# Nanobody mutations at a strand-rich site on LptC

A tryptophan, set in a β-strand among charged and polar residues, was the landmark of this site, and all three CDR loops of the starting nanobody (VHH) reached it. The target was LptC, the periplasmic protein of the lipopolysaccharide export ABC transporter from Candidatus Thiomargarita nelsonii, possibly a single domain of it. All structures and binding outcomes described here were predicted, and none was measured.

Target sequence: MDEHGRLKNQLIAETMIHYPDRNATLTAPYMVFYKEAQPTWTVRAELAEVSPDGNQVWLIGNTILGQQQKTMEIISRDVWVQLDSEQAETIAPTTLISNYGKTHSIGMRVFLSTERVDLLSHVRGHYVLP

Starting nanobody: QVQLVETGGGLVQAGGSLRLSCAASGNIFSTYIMGWYRQAPGKQRELVAAIFTERAASYADSVQGRFTISRDNAKNAVYLQMNSLTPEDTAVYFCNARKFPLRGDDDEDNYWGQGTQVTVSS

Computed backbone of the complex, before any changes:
């Protein structure tokens, strides 16, 4: 919840196994992030672990991030999310699909309250990034 | 600044095992993703493994099941256990620390060690 009582992010899963002093495990996690009540990003993966304080989410296996406004999709795996900073990062092979084509990288960082995506290394594509 | 020192490289026969260590200056594990990369002669540096928390690790496909990354927070160190080595694993192995999350206007988000040579003979 933000300072106005509006959703800042939402996490839904098919199942959850909760432990009082270790990470919770979720199947088919689905996350939605907001800026000023507008959805910015959706994120889904095969599995997740969530820290006991709820601030860190480790998205395990194939992970898809969708940017609501731009019809952009990022396909990667093993994404780490820190909710208080609204940042996500992976070091795995990453494909960004947009209206301008495909771009590949090794690793990426996403600022989930904005449209910013950093492609970390070995960037290669068919088109120039916007 | 962060300084990283790798140790544990050497010559090993195919099928053998080797354990690399990386000692870090300061207490960096709470704000850094730690990783191992390698570079063979004439090849680009490639990711081998990375770890953010003691249990949150990711591996390159080529090493999955053979290599294990771990960390020891008390010693401020990260390790790479390499099993079932082949000549294709021959490379200089580099320890890396990358900030996560980014805070403010920091321009520097990566630190690299000097590397340690691993040579796997057939």
């Amino acid at each position: 919840m933000d300072e106005h009582g509006r959703l800042k992010n939402q996490l839904i899963a098919e199942t959850m196994i909760h432990y009082p002093d270790r990470n919770a495990t979720l199947t088919a996690p689905y996350m939605v992030f907001y800026k000023e009540a507008q959805p910015t990003w959706t994120v889904r993966a095969e599995l997740a672990e969530v820290s006991p304080d709820g601030n860190q989410v480790w998205l395990i296996g194939n992970t898809i991030l969708g940017q609501q406004q731009k019809t952009m999709e990022i396909i990667s795996r093993d994404v780490w999310v820190q909710l208080d900073s609204e940042q996500a990062e992976t070091i795995a092979p990453t494909t960004l699909i947009s209206n301008y084509g495909k771009t590949h990288s090794i690793g990426m960082r996403v600022f989930l309250s904005t449209e910013r995506v950093d492609l970390l290394s070995h960037v290669r594509g068919h088109y120039v990034l916007p | 600044q962060v300084q990283l020192v790798e140790t544990g490289g050497g010559l090993v026969q195919a099928g053998g095992s080797l354990r690399l260590s990386c000692a870090a200056s300061g207490n960096i594990f709470s704000t850094y993703i730690m990783g191992w990369y390698r570079q063979a002669p004439g090849k680009q540096r490639e990711l081998v493994a990375a770890i953010f928390t003691e249990r949150a690790a990711s591996y390159a496909d080529s090493v999955q099941g053979r290599f294990t990354i771990s960390r020891d927070n008390a010693k401020n160190a990260v390790y790479l256990q390499m099993n079932s080595l082949t000549p294709e694993d021959t490379a200089v192995y580099f320890c890396n620390a990358r900030k996560f999350p980014l805070r403010g206007d920091d321009d520097e988000d990566n630190y690299w060690g000097q590397g340690t040579q691993v040579t796997v003979s057939s």

Residues were numbered sequentially along each chain, with no antibody numbering scheme, making the landmark the target's Trp80. Each step mutated the parent, meaning the best design up to that point, and was judged against it.

Step 1. The CDR1 mutation p.Ile33Gly gave a large predicted loss. In the parent, Ile33 had rested against the target's Trp80 and Glu89, whereas the glycine variant could not be placed reliably on the target. Glycine has no side chain and loosens the backbone, so the mutation probably removed both a nonpolar contact and some local rigidity. Ile33 was kept.

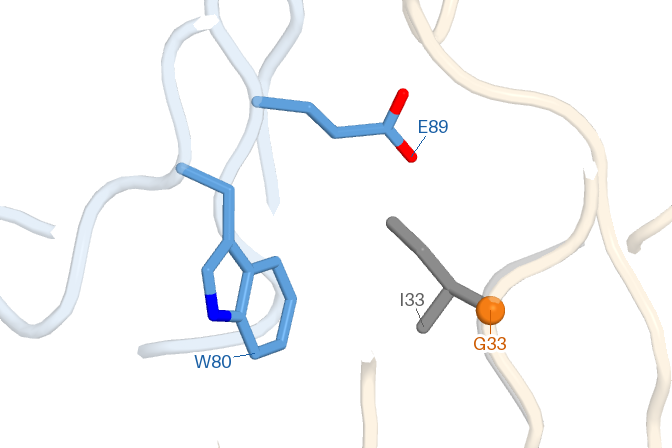
The mutation p.Ile33Gly is overlaid on the parent's pose near Trp80 and Glu89, with the old side chain in gray, the new residue in orange and target residues in blue. The close-ups each come from a single predicted structure, whose polar contacts are dashed; some don't hold up in repeat predictions, and the text doesn't count them.

Step 2. With p.Ser58Thr in CDR2, predicted binding was weaker. Ser58 had formed hydrogen bonds with the target's Arg77 and Asp78 while lying against Asp78 and Ile91. Threonine kept the contacts with Asp78 and Ile91 but lost the bond to Arg77, and the nanobody shifted. Its Phe52 gained contact with the target's Trp58 and its Leu102 with Glu89, while Ile33 left Glu89 and the framework residues Gln44 and Arg45 left the target's His122. The extra methyl group may have been hard to accommodate, and serine was retained.

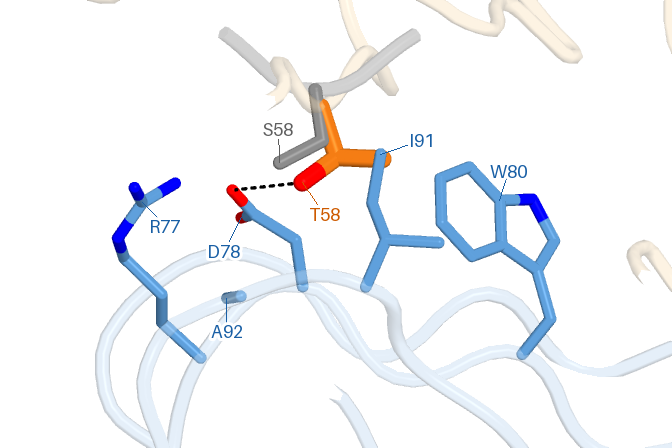
The mutation p.Ser58Thr is shown with target residues including Arg77, Asp78 and Ile91.

Step 3. The neighboring CDR2 mutation p.Ala57Gly came out far behind in the prediction. Ala57 had only grazed the target's Trp58, and glycine only grazed Asp78, so direct contacts explained little. The pose moved, however, bringing the nanobody's Phe52 and Thr53 against Trp58 and Thr53 against Glu49, and again separating Ile33 from Glu89 and the framework from His122. Alanine, which was kept, may have helped to hold CDR2 in shape.

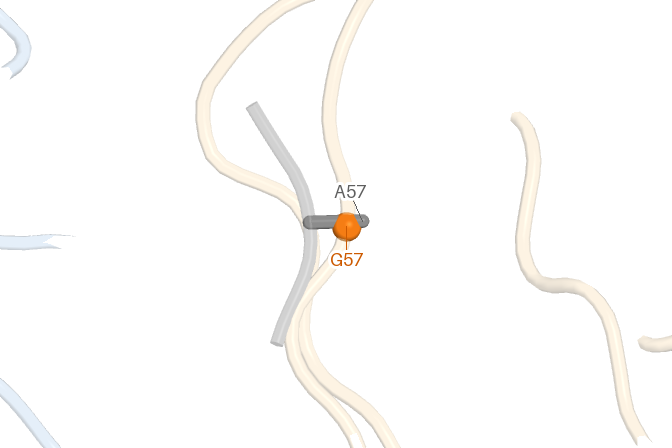
The mutation p.Ala57Gly is shown with the parent overlaid on the new pose and no target residue near enough to draw.

Step 4. Predicted binding was much weaker after p.Phe52Asp in CDR2. The Phe52 ring had lain against the target's Trp80, and with aspartate no dependable binding arrangement emerged. A short, charged side chain is costly to remove from water and was probably a poor partner for the indole ring. The parent stood.

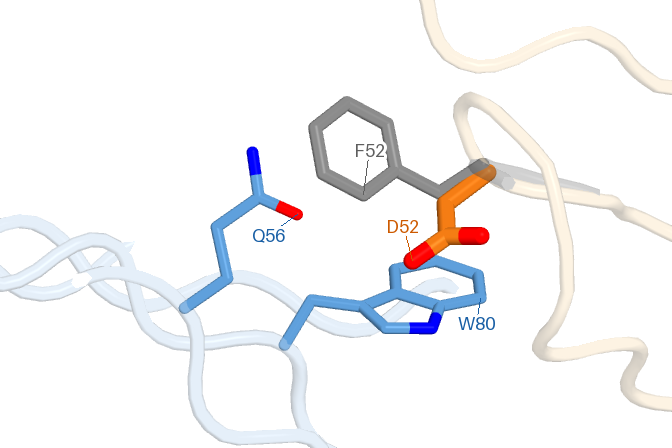
The mutation p.Phe52Asp is overlaid on the parent's pose beside the target's Gln56 and Trp80.

Step 5. At the same position, p.Phe52His also produced a large predicted loss and was dropped. Histidine offered an aromatic ring in place of the one that had met the target's Trp80, yet the position of the nanobody became uncertain. Its ring is smaller and more polar than that of phenylalanine, which suggested that this spot needed nonpolar surface as well as a flat shape.

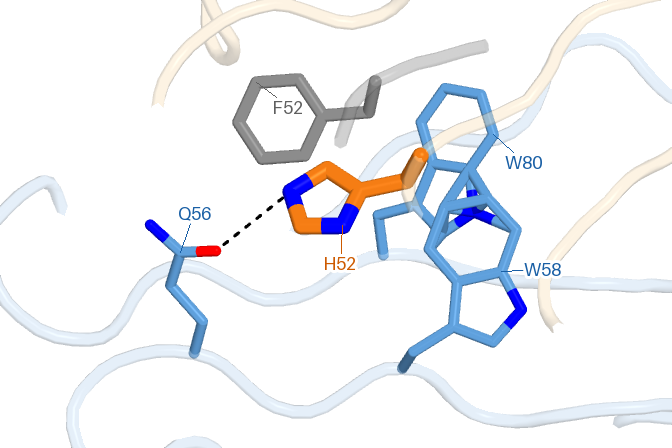
The mutation p.Phe52His is shown with the target's Gln56, Trp58 and Trp80.

Step 6. The CDR3 mutation p.Phe100Tyr fell far behind the parent in the prediction. Phe100 had nestled among the target's Trp80, Val81, Gln82, Gln87, Ala88 and Glu89, but the tyrosine variant had no well-defined placement. The only addition was a hydroxyl group, which may have lacked either room or a hydrogen-bond partner in this closely fitted spot. Phenylalanine stayed.

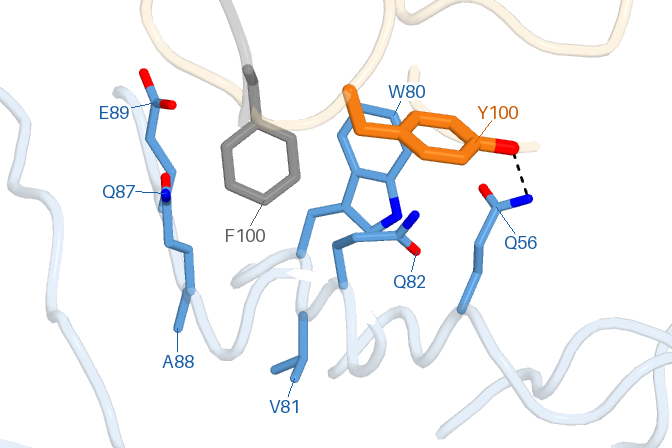
The mutation p.Phe100Tyr is shown with target residues including Trp80, Gln82, Gln87 and Glu89.

Step 7. A large predicted loss followed p.Arg98Lys in CDR3. Arg98 had formed a salt bridge with the target's Glu89 and touched Leu120, while sitting close to the like-charged Arg109. Lysine preserved the positive charge, but no reliable complex was obtained. Its shorter reach and different hydrogen bonding may have mattered in this parent, although the contacts did not establish a cause. The mutation was not carried forward.

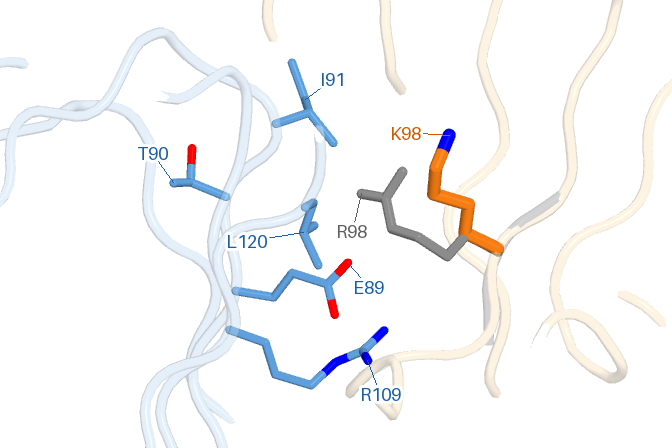
The mutation p.Arg98Lys is overlaid on the parent's pose near target residues including Glu89, Arg109 and Leu120.

Step 8. With p.Arg55Ile in CDR2, predicted binding was far weaker. Arg55 had made a salt bridge with the target's Glu49, at the price of lying near the positive Arg22. Isoleucine could neither repel Arg22 nor pair with Glu49, and the variant found no convincing position on the target. This short, branched side chain apparently offered too little in exchange for the salt bridge, so the parent was unchanged.

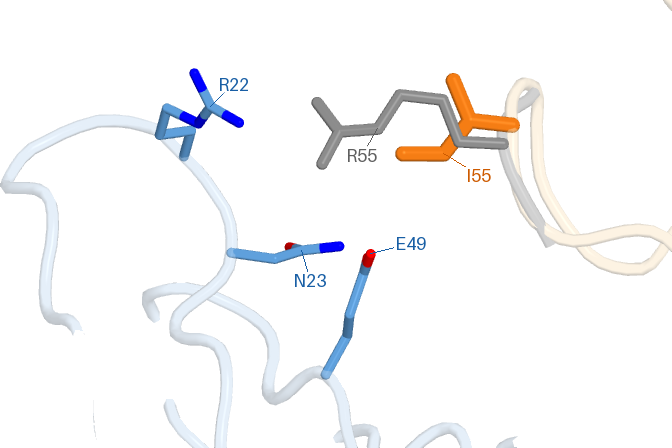
The mutation p.Arg55Ile is overlaid on the parent's pose near the target's Arg22, Asn23 and Glu49.

Step 9. At that same CDR2 position, p.Arg55Trp came out ahead in the prediction. The salt bridge with Glu49 and the proximity of like charge at Arg22 both disappeared, and the new indole lay against the target's Asn23, Ser51, Trp58 and Trp80. Since isoleucine had also removed the charge, the advantage probably came from a broad ring able to reach both target tryptophans. This variant became the parent.

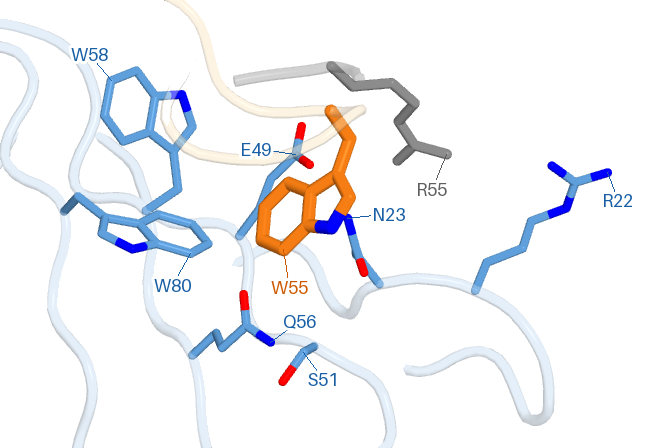
The mutation p.Arg55Trp is shown with target residues including Asn23, Glu49, Ser51, Trp58 and Trp80.

Step 10. The mutation p.Trp55Ser brought a predicted loss. Serine formed a hydrogen bond with the target's Glu49 but gave up the contacts that tryptophan had made with Asn23, Ser51, Trp58 and Trp80. Elsewhere, the nanobody's Thr53 met the target's Trp58, its Ala56 left Trp80, and its Lys99 lost a backbone hydrogen bond to Arg109. The polar bond seemed insufficient to replace the ring's broad coverage, and Trp55 was kept.

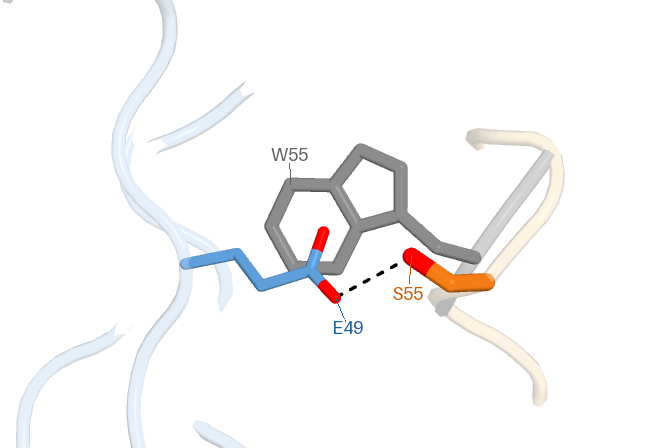
The mutation p.Trp55Ser is shown near the target's Glu49, with the parent overlaid on the new pose.

Step 11. In CDR3, p.Phe100Met left predicted binding much weaker. Phe100 in this parent had contacted the target's Trp80, Gln87, Ala88 and Glu89, and with methionine the complex could not be modelled with confidence. Methionine is hydrophobic but flexible and lacks a flat face. Together with the tyrosine result, this suggested a preference for a rigid, unsubstituted phenyl ring, which was retained.

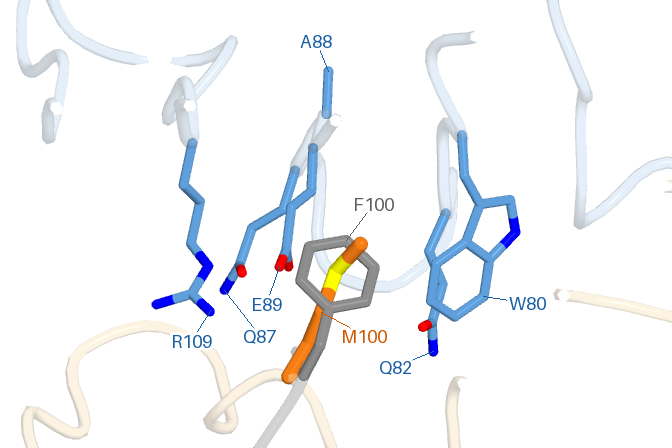
The mutation p.Phe100Met is shown with target residues including Trp80, Gln87, Ala88 and Glu89.

Step 12. The CDR3 mutation p.Asp106Glu came out about level with the parent in the prediction. Asp106 had only brushed the target's Arg116, and glutamate made no persistent contact with the target. Lengthening an acidic side chain at the edge of the interface evidently mattered little, and the parent kept aspartate.

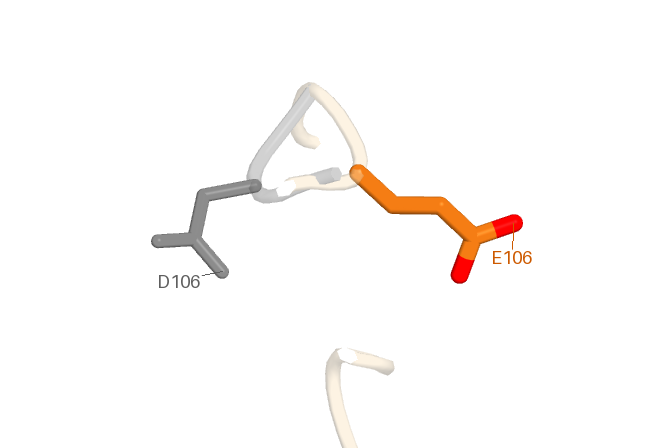
The mutation p.Asp106Glu is shown with the parent overlaid on the new pose and no target residue within drawing range.

Step 13. The outcome of p.Ser58Leu in CDR2 was a large predicted loss. Leucine could not reproduce serine's hydrogen bonds to the target's Arg77 and Asp78, and despite the nonpolar Ile91 nearby, the variant had no trustworthy placement. Threonine had retained a hydroxyl and suffered a milder loss in the earlier parent, consistent with a need for both small size and hydrogen bonding. Serine remained.

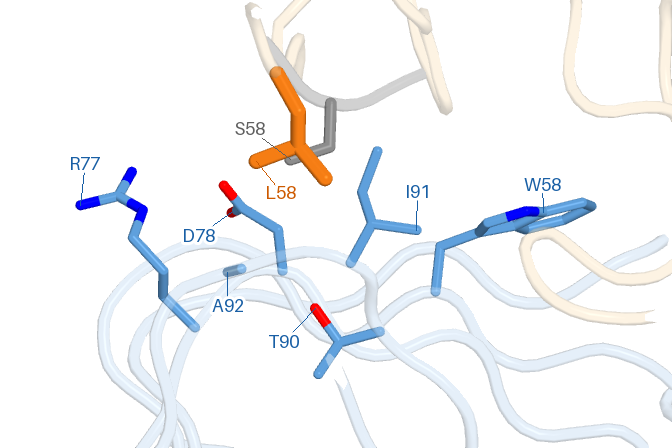
The mutation p.Ser58Leu is shown with target residues including Arg77, Asp78 and Ile91.

Step 14. The CDR3 mutation p.Arg98Lys, now made in the parent carrying Trp55, gave a predicted gain. Like arginine, lysine formed a salt bridge with the target's Glu89 and stayed near Arg109. The nanobody's Trp55 gained contact with Gln56, while Lys99 lost its backbone hydrogen bond to Arg109, and these small changes did not clearly explain the result. The parent differed from that of step 7 only at position 55, so tryptophan there may have anchored the complex well enough to accommodate lysine. The double mutant became the parent.

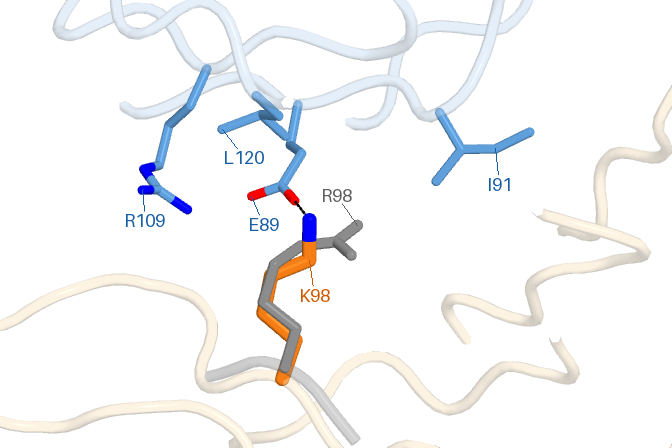
The mutation p.Arg98Lys is shown with the target's Glu89, Ile91, Arg109 and Leu120.

Step 15. With p.Trp55Thr in CDR2, the design came out far behind in the prediction. Trp55 had spread across the target's Asn23, Glu49, Ser51, Gln56, Trp58 and Trp80, whereas threonine made only a hydrogen bond to Glu49. The nanobody's Ile33 gained contact with Trp80, but Thr53 and Ala56 lost theirs, and Ser58 left Ile91. As with serine, a small polar residue seemed unable to keep CDR2 fully seated. Tryptophan was retained.

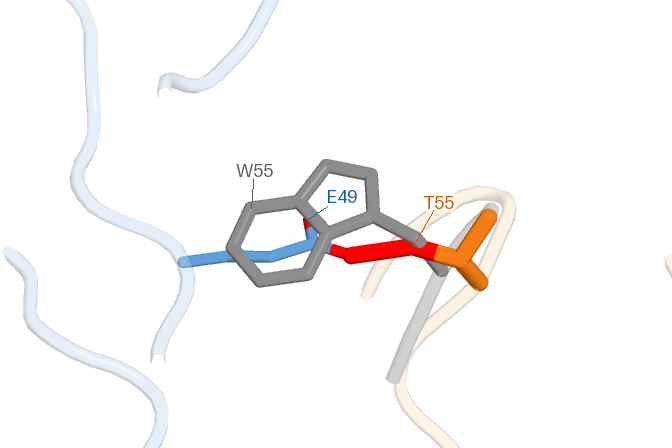
The mutation p.Trp55Thr is shown beside the target's Glu49, with the parent overlaid on the new pose.

Step 16. Predicted binding was far weaker with p.Phe52Lys in CDR2. By this stage Phe52 lay against the target's Trp58, Trp80 and Ile91, and the lysine variant did not settle into a credible complex. Lysine can interact favorably with aromatic rings, but here it probably brought a flexible, charged chain into a largely nonpolar patch. Like aspartate and histidine, it was not adopted.

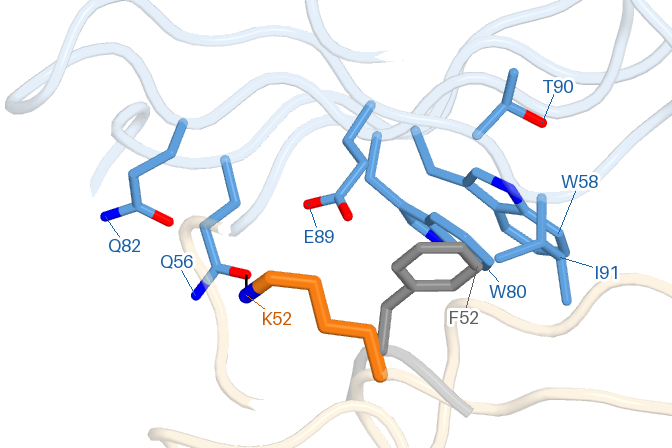
The mutation p.Phe52Lys is shown with target residues including Trp58, Trp80 and Ile91.

The best design overall was p.Arg55Trp/p.Arg98Lys, from step 14. Its predicted binding was much stronger than that of the starting nanobody, and its interface was modelled with confidence.

Final nanobody: QVQLVETGGGLVQAGGSLRLSCAASGNIFSTYIMGWYRQAPGKQRELVAAIFTEWAASYADSVQGRFTISRDNAKNAVYLQMNSLTPEDTAVYFCNAKKFPLRGDDDEDNYWGQGTQVTVSS

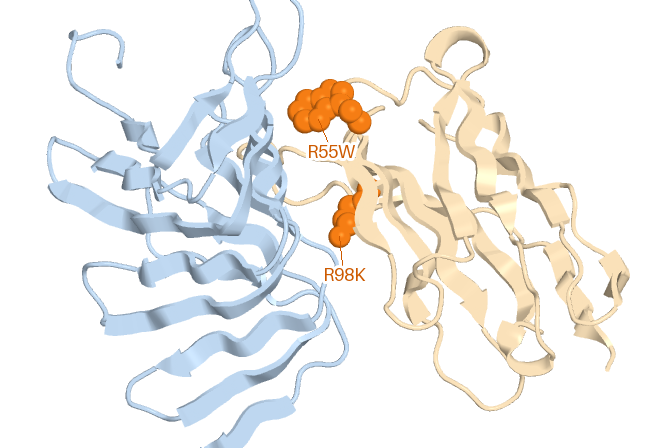
The whole final complex is shown with the target in pale blue, the nanobody in pale orange and the side chains that differ from the start as orange spheres.

The predictions favored a binder that covered the target's Trp80 and Trp58 with large aromatic side chains. These were tryptophan at nanobody position 55, which also reached the polar rim around Asn23 and Ser51, phenylalanine at 52, which extended to Ile91, and phenylalanine at 100, between Trp80 and the stretch from Gln87 to Glu89. Around this core they favored isoleucine over glycine at 33, a small hydroxyl-bearing serine at 58 for the target's Arg77 and Asp78, and a positive residue at 98 for Glu89, with lysine preferred only once Trp55 was present. The final model also included a salt bridge from the nanobody's Asp61 to Arg77 and contacts from its Leu47 and Ala50 to Ile91, though these positions were not varied.

The predictions disfavored glycine at nanobody positions 33 and 57, charged or polar replacements at 52, smaller side chains at 55, extra bulk at 58, and even close relatives of phenylalanine at 100. Peripheral position 106 accepted either acidic residue.